# An antibody Fv against a ricin B lectin domain

A lysine on a surface loop of the target, a ricin B lectin domain-containing protein from Pseudomonadota, meets acidic and aromatic side chains from both halves of an antibody Fv. Around it lie loops rich in glycine, serine and asparagine, and a strand bearing a tryptophan. All structures described here are models, and the effects on binding are estimates that no experiment has checked.

Target sequence: MARVFNITMGTGFALSINPKSQDIGGQLILNVLDPGSPLQQWQWLFMPGVQASFLYNPARNLCAAPKSVSQGAHIVLNPMSLEPHSANTFQVLGNVNAAVRPPADTNLNLNAFGNSWAAGTAVGLWSWSGGKANEVWTSTSA

Starting Fv: VH: QVQLVQSGAEVKKPGASVKVSCKAFGYTFTTYFMHWVRQAPGQGLEWVGWIWPGNGATAYAQKFQGRVTMTRDTSISTAYMELSRLRSDDTAVYYCARNGKEDDGDFESWGQGTMVTVSS VL: DIQMTQSPSSVSASVGDRVTIACQASQYIFNFLNWYQQRPGKAPQLLIYKASSLQSGVPSRFSGSGSGTDFTLTINSLQPEDFATYYCQQDYKSPFTFGGGTKLEIK

Here is the predicted structure of the unmutated complex.
Amino acid sequence: MARVFNITMGTGFALSINPKSQDIGGQLILNVLDPGSPLQQWQWLFMPGVQASFLYNPARNLCAAPKSVSQGAHIVLNPMSLEPHSANTFQVLGNVNAAVRPPADTNLNLNAFGNSWAAGTAVGLWSWSGGKANEVWTSTSA
Amino acid sequence: QVQLVQSGAEVKKPGASVKVSCKAFGYTFTTYFMHWVRQAPGQGLEWVGWIWPGNGATAYAQKFQGRVTMTRDTSISTAYMELSRLRSDDTAVYYCARNGKEDDGDFESWGQGTMVTVSS
Amino acid sequence: DIQMTQSPSSVSASVGDRVTIACQASQYIFNFLNWYQQRPGKAPQLLIYKASSLQSGVPSRFSGSGSGTDFTLTINSLQPEDFATYYCQQDYKSPFTFGGGTKLEIK
Repeated sequence: MARVFNITMGTGFALSINPKSQDIGGQLILNVLDPGSPLQQWQWLFMPGVQASFLYNPARNLCAAPKSVSQGAHIVLNPMSLEPHSANTFQVLGNVNAAVRPPADTNLNLNAFGNSWAAGTAVGLWSWSGGKANEVWTSTSA
Repeated sequence: QVQLVQSGAEVKKPGASVKVSCKAFGYTFTTYFMHWVRQAPGQGLEWVGWIWPGNGATAYAQKFQGRVTMTRDTSISTAYMELSRLRSDDTAVYYCARNGKEDDGDFESWGQGTMVTVSS
Repeated sequence: DIQMTQSPSSVSASVGDRVTIACQASQYIFNFLNWYQQRPGKAPQLLIYKASSLQSGVPSRFSGSGSGTDFTLTINSLQPEDFATYYCQQDYKSPFTFGGGTKLEIK
């Protein structure tokens, strides 16, 4: 049974489903941390054969996935899918201030776009900058 | 080669607005941030904000919130910064700047600057 | 906001001298510190990014060091074209803030 996490950035923000776009294709955002919000509750569901995990939201039964594996692509809500595994999963090398990377291109990572620290900031893929505040994430038990 | 070419100098009265343009050459305009940075005469550098030309998203420093609007026209690879309700302390050179490949806030390429003078 | 403090505000030096310029951040910024050169009447130009990485085309006499809160730009064997104003800037967290500048003048 996978634990439920908030995926936090800094001391006051977390990865969130956009309240205004909660269905398939909805773009994910940085939002003010609200640990009890179902929109900010995630599970890492590990896929043993591919060394990657779904980032799953149990309230919506959808996972986070890049719209495409390219620089500047938004992270959107997708159905959990076993095919192709690299499109709907992420690799993470730790649970504190860690990069969250698409397996298909590990030069990219989850990024709060433009280093903007506001509710509603788009979350997307960007080249690794060496661990800036806006590209490292902590999995905190919700 | 990356080149950013800005519009010419402007002289404005207090209370007016100014719109500065920045035309980009030599790279894919929609895949880098365009930042705006200003410098008052004899003073240091101050970040104003950015636009992401791919979708028009913006972020502004709090000091400029409500007075600055950044836009772009992707058909001519041009970014714009409009500053309204001008005051004398808005007199500055305004630069556009593009981030580097490895970073989102290192100002790798700069426009030549646009002098905006606000005087009675 | 992260405040960046540069020292000295100005320095006079001769061609061939070694010059150091200090920059201090008001909070921990790891190595996310950039250095710019601005010649009179010109736009700034990036010299150093990530504290110590030389931008393409920048002469090797420029070097950067430091991490955390304390950073240094060093110019070895000063050349005539190096007389300019130098700025540090952090890009760890927005708003991206600059130091107050250090004017390097010919003695």

Numbering is sequential along each chain. Antibody residues carry the prefix VH or VL, and unprefixed residues belong to the target.

The lysine is K132. At the start it forms salt bridges with VH D103, VH D104 and VL D91, while VL F32 and VL Y92 lie against it. VH F33, VH W50 and VH W52 cover a patch formed by F113, G114 and W126, and CDR-L3 hydrogen-bonds to N115. Each mutant is made from the best design so far, called the template, and compared with it.

## CDR-L1 and CDR-H3 along S127 to K132

The swap VL F32L lowers predicted affinity, and the starting Fv remains the template. The phenylalanine, in CDR-L1, rests on G130, G131 and K132. Glycines leave the backbone exposed, offering a surface that a flat ring probably covers better than a branched leucine. The mutant cannot be placed reliably on the target, so its own contacts are unknown.

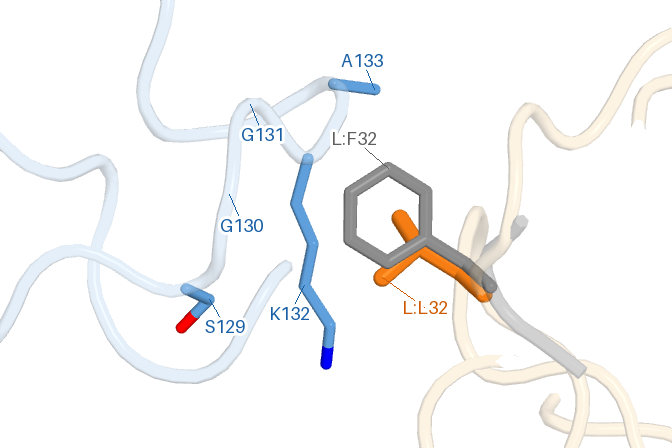
VL F32L overlaid on the template's pose near S129 to A133, with the old side chain in gray, the new one in orange and target residues in blue. Each close-up shows one of several predicted models, with close polar atoms joined by dashes; only those that persist from model to model count as bonds in the text.

With VH E102Y, predicted affinity is much higher, and this mutant becomes the template. The glutamate, in CDR-H3, makes a backbone hydrogen bond to S129, whereas the tyrosine lies against S127 on the strand. Covering that surface may help, although so modest a change in contacts does not explain the size of the gain.

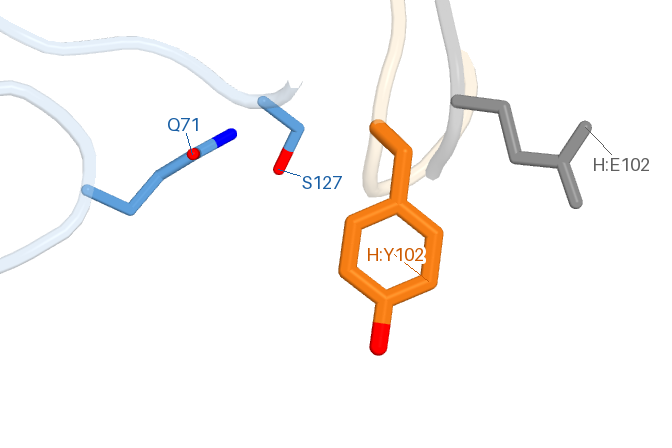
VH E102Y, shown with target Q71 and S127.

## The loop asparagines N115 and N134

The VL S94G mutant is predicted to bind far more weakly and is set aside. The serine, in CDR-L3, sits against N115 and hydrogen-bonds to it, with the backbones of both residues taking part. Glycine removes the hydroxyl and adds flexibility, either of which could matter in this template, but the mutant yields no dependable model to examine.

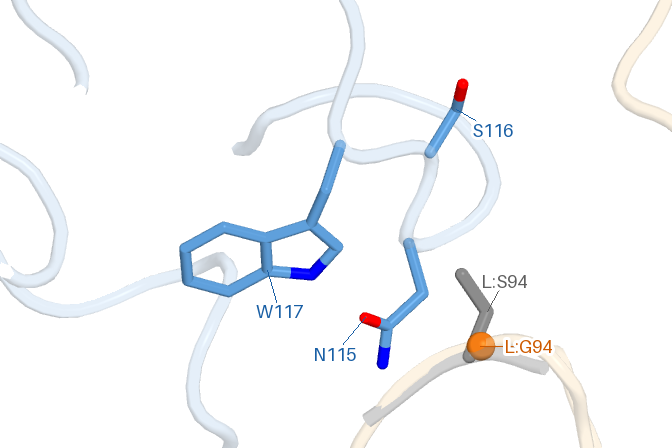
VL S94G overlaid on the template's pose, with target N115, S116 and W117.

Lengthening a CDR-H3 acid by the swap VH D104E makes predicted affinity much lower, so the aspartate stays. It contacts G114, forms a salt bridge with K132 and hydrogen-bonds to N134. Glutamate keeps G114 and N134 and reaches N111 and W126, but gives up the salt bridge, and VL D91 loses its backbone hydrogen bond to K132. New bonds from VH N55 to H74 and from VH D103 to S129 apparently do not compensate. Since the charge is unchanged, the placement of the carboxylate seems to be what counts.

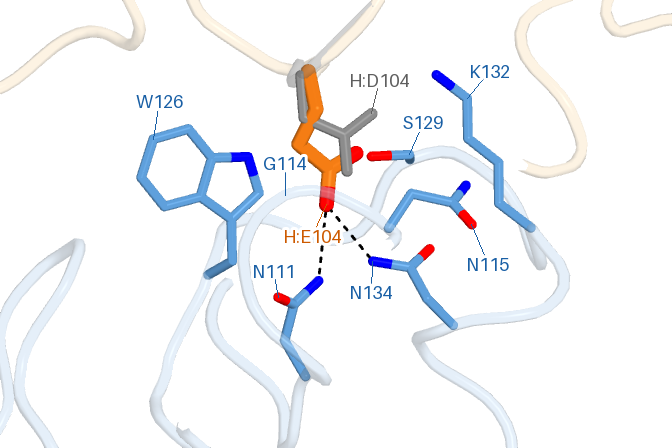
VH D104E among target N111, G114, W126, K132 and N134.

## H74 and the strand at S127

VH N55E raises predicted affinity and is carried forward. The asparagine, in CDR-H2, only grazes H74, while the longer glutamate lies against this loop histidine and hydrogen-bonds to it. A carboxylate is a good acceptor for an imidazole NH, and the added reach probably brings it into range. Elsewhere, VH W52 gains contact with F113, and VH K101 loses a backbone hydrogen bond to Q71.

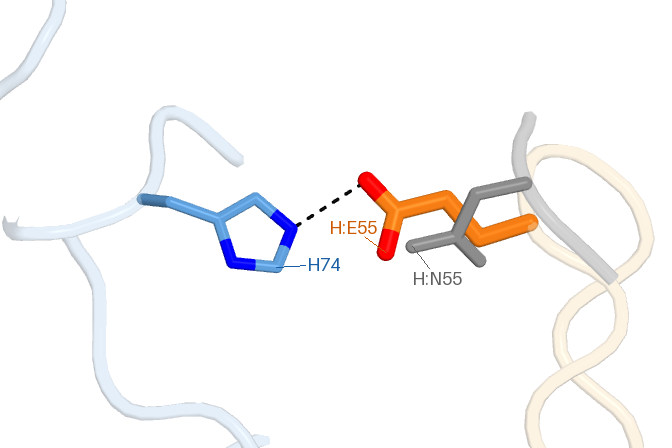
VH N55E beside target H74.

The reverse swap VH Y102E gives a mutant predicted to bind more tightly, and it takes over as template. By this stage the tyrosine only brushes S127 and S129. The restored glutamate both contacts S127 and hydrogen-bonds to it, and VH D103 gains a backbone hydrogen bond to W126. Opposite swaps have thus each been favored, one before VH N55E and one after. The preference may depend on how the rest of VH sits, though the contacts do not fully account for the reversal.

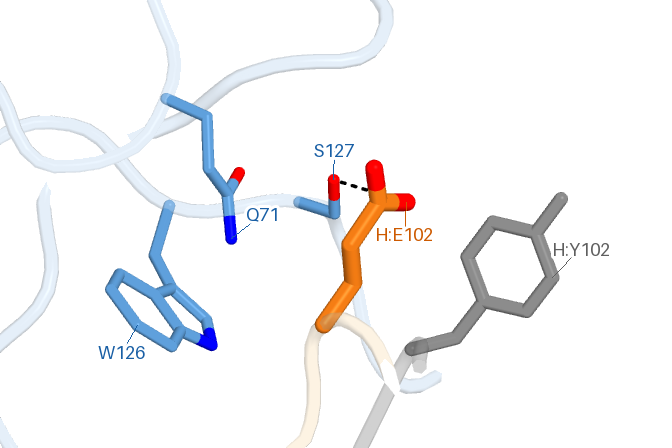
VH Y102E, shown with target Q71, W126 and S127.

## Around K132 and N115

Predicted affinity falls sharply with VH D104H, and the template is unchanged. Histidine is bulkier than aspartate and has no negative charge to pair with K132. No trustworthy pose emerges for the mutant, but together with the glutamate result it suggests that the space among G114, K132 and N134 suits a short acid.

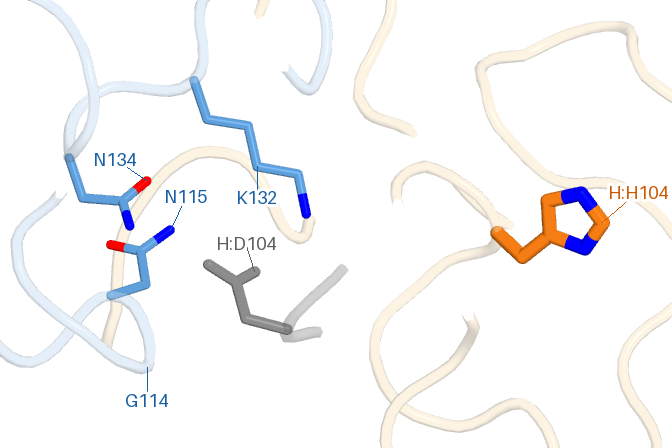
VH D104H overlaid on the template's pose, with target G114, N115, K132 and N134.

The double mutant VL F30L with VL S94G has higher predicted affinity, and both swaps enter the template. In CDR-L1, VL F30 has no stable contact with the target, and its replacement just skims G130 and G131. In CDR-L3, the glycine keeps a backbone hydrogen bond to N115 while shedding the serine's other contacts there. These small changes offer no clear explanation. VL S94G alone is strongly disfavored in an earlier template, but VH positions 55 and 102 have since changed and VL F30L is not tested alone, so neither swap can take the credit.

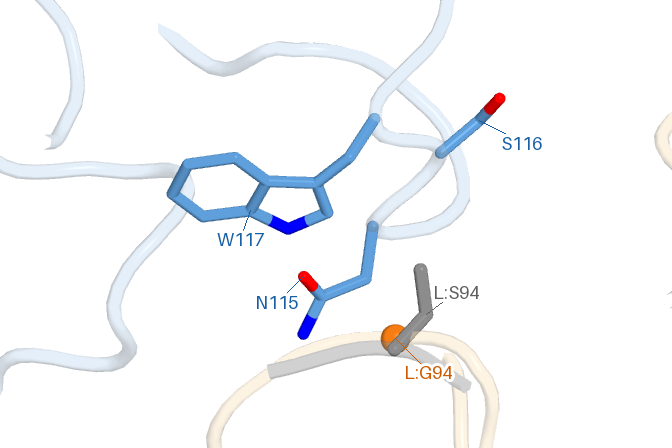
The VL S94G swap of the double mutant, with target N115, S116 and W117.

## CDR-H2 at W126 and H74

VH W52V is predicted to bind much more weakly and is not kept. The tryptophan lies against target W126, whereas valine makes no lasting contact with the target. VH F33 also parts from F113, and VL D91 loses a backbone hydrogen bond to N115 while gaining contact with K132. The large indole probably both covers W126 and helps seat the surrounding interface.

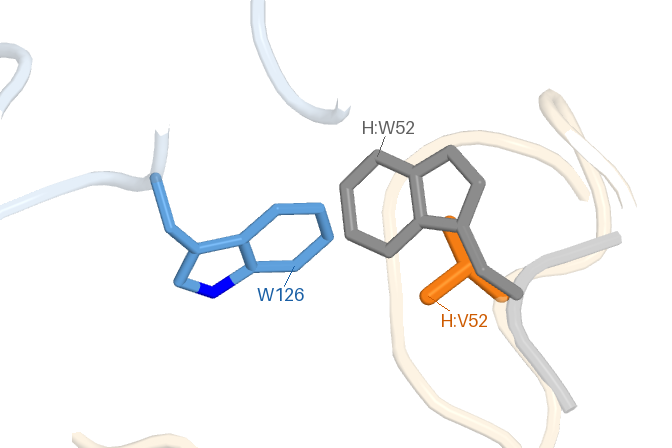
VH W52V beside target W126, with the template overlaid on the mutant's pose.

Returning to asparagine with VH E55N lowers predicted affinity greatly, so the glutamate remains. The hydrogen bond and close contact with H74 both disappear. In CDR-H3, VH D103 loses its backbone bond to W126 and VH E102 gains one to S129. Swaps in both directions now favor glutamate opposite the histidine.

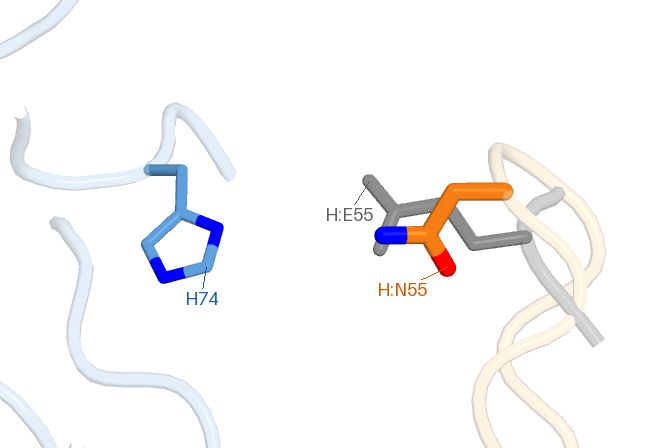
VH E55N, shown with target H74.

## VL against the glycine-containing loops

For VL G94N, predicted affinity is far lower, and the template keeps its glycine. Asparagine touches N115 but lacks the backbone hydrogen bond to it. Next door, VL Y92 loses its main-chain bond with A133 and VL K93 its contact with that residue. Farther off, VH E102 no longer rests on S127, while VL K50 settles against S129. The larger side chain appears to disturb the backbone fit of CDR-L3.

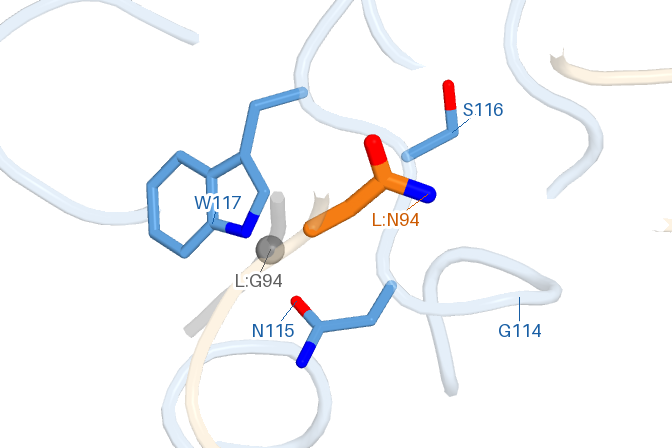
VL G94N beside target G114, N115, S116 and W117.

The VL F32S mutant is expected to bind more weakly and is dropped. The ring spans S129, G130, G131 and K132, of which serine reaches only K132, and VL K50 loses its hydrogen bond to the S129 backbone. New contacts of VL L30 with G130, VH D103 with S129 and VH K101 with Q71 seem insufficient to make up the difference. As with leucine, the likely cost is the loss of a broad, flat face over the glycines.

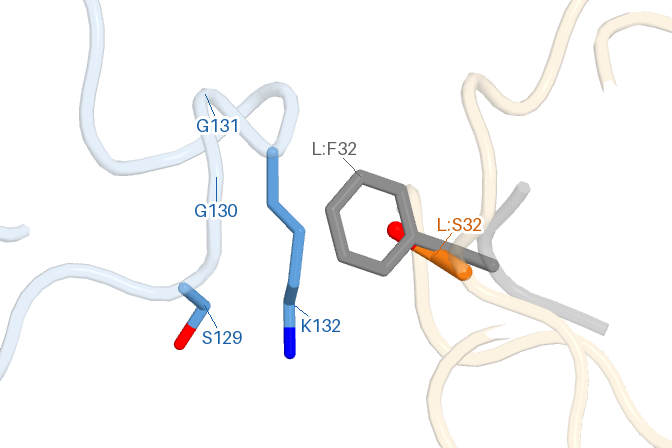
VL F32S along target S129, G130, G131 and K132.

Combining VL G94Y and VL F96Y gives much lower predicted affinity, and neither swap is retained. Both original CDR-L3 residues engage N115, the glycine through its backbone and the phenylalanine by lying against it. The mutant is modeled in a different pose, where VL Y94 finds no consistent partner and VL Y96 only grazes K67. Crowding near N115 is a plausible cause, but the effects of the two swaps cannot be separated.

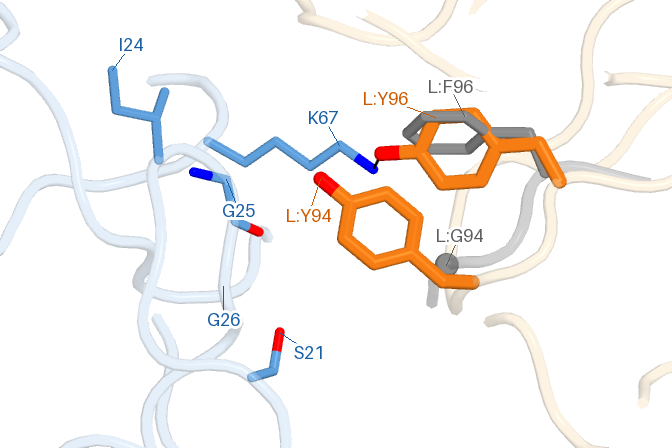
VL G94Y and VL F96Y with target S21, I24, G25, G26 and K67, the template overlaid on the mutant's pose.

## The VH acids facing H74 and K132

Shortening the CDR-H2 acid with VH E55D lowers predicted affinity, leaving the template as it is. Aspartate still hydrogen-bonds to H74 but no longer lies against it, and VH K101 regains its backbone bond to Q71. Charge alone seems insufficient here, with glutamate's extra methylene probably allowing the closer fit.

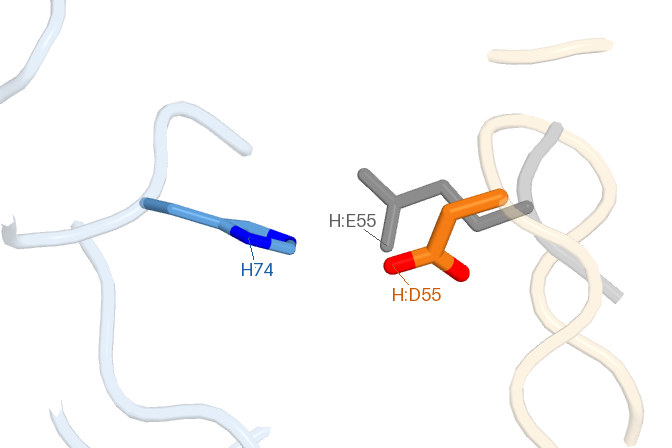
VH E55D next to target H74.

VH D103S leaves predicted affinity essentially unchanged, and the template keeps the aspartate. Serine preserves the backbone hydrogen bond from CDR-H3 to W126 but forfeits the salt bridge to K132, and VL D91 loses its backbone bond to that lysine. Salt bridges to the same residue need not be equal: this one appears dispensable, in contrast to that of VH D104.

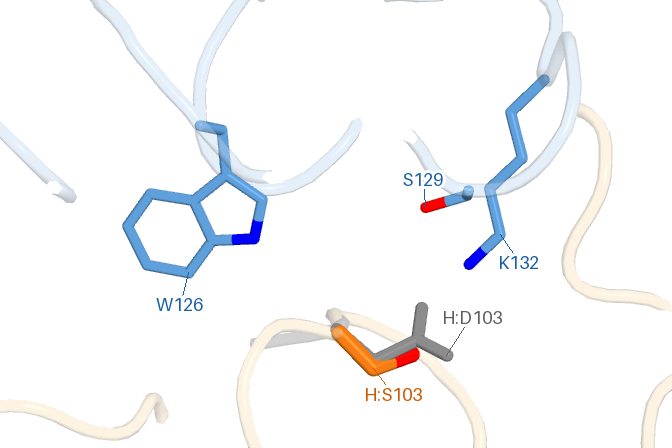
VH D103S, shown with target W126, S129 and K132.

## The whole interface

The best design of the series differs from the start by VH N55E, VL F30L and VL S94G, with VH position 102 back at glutamate. It is predicted to bind far more tightly than the starting Fv, and its interface is modeled with confidence.

Its sequence: VH: QVQLVQSGAEVKKPGASVKVSCKAFGYTFTTYFMHWVRQAPGQGLEWVGWIWPGEGATAYAQKFQGRVTMTRDTSISTAYMELSRLRSDDTAVYYCARNGKEDDGDFESWGQGTMVTVSS VL: DIQMTQSPSSVSASVGDRVTIACQASQYILNFLNWYQQRPGKAPQLLIYKASSLQSGVPSRFSGSGSGTDFTLTINSLQPEDFATYYCQQDYKGPFTFGGGTKLEIK

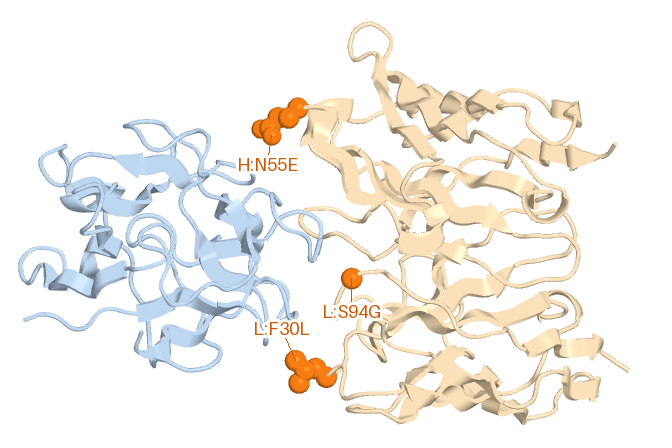
The complete complex, with the target in pale blue, the Fv in pale orange and the side chains that differ from the start as orange spheres.

The predictions favor a binder that offers this target acids of the right length and broad aromatic faces. The preferred acids are a short aspartate at VH 104, for K132 and N134, and a longer glutamate at VH 55, for H74. The preferred aromatics are tryptophan at VH 52, against W126, and phenylalanine at VL 32, over G130 and G131.

CDR-L3 does best with its backbone close to N115 and A133 and a small residue at VL 94, where glycine is favored only in the later template and in company with VL L30. The choice at VH 102 also depends on context, while VH 103 tolerates serine. The models argue against shrinking the aromatics at VH 52 and VL 32, altering the length or charge of the acids at VH 55 and VH 104, and adding bulk opposite N115.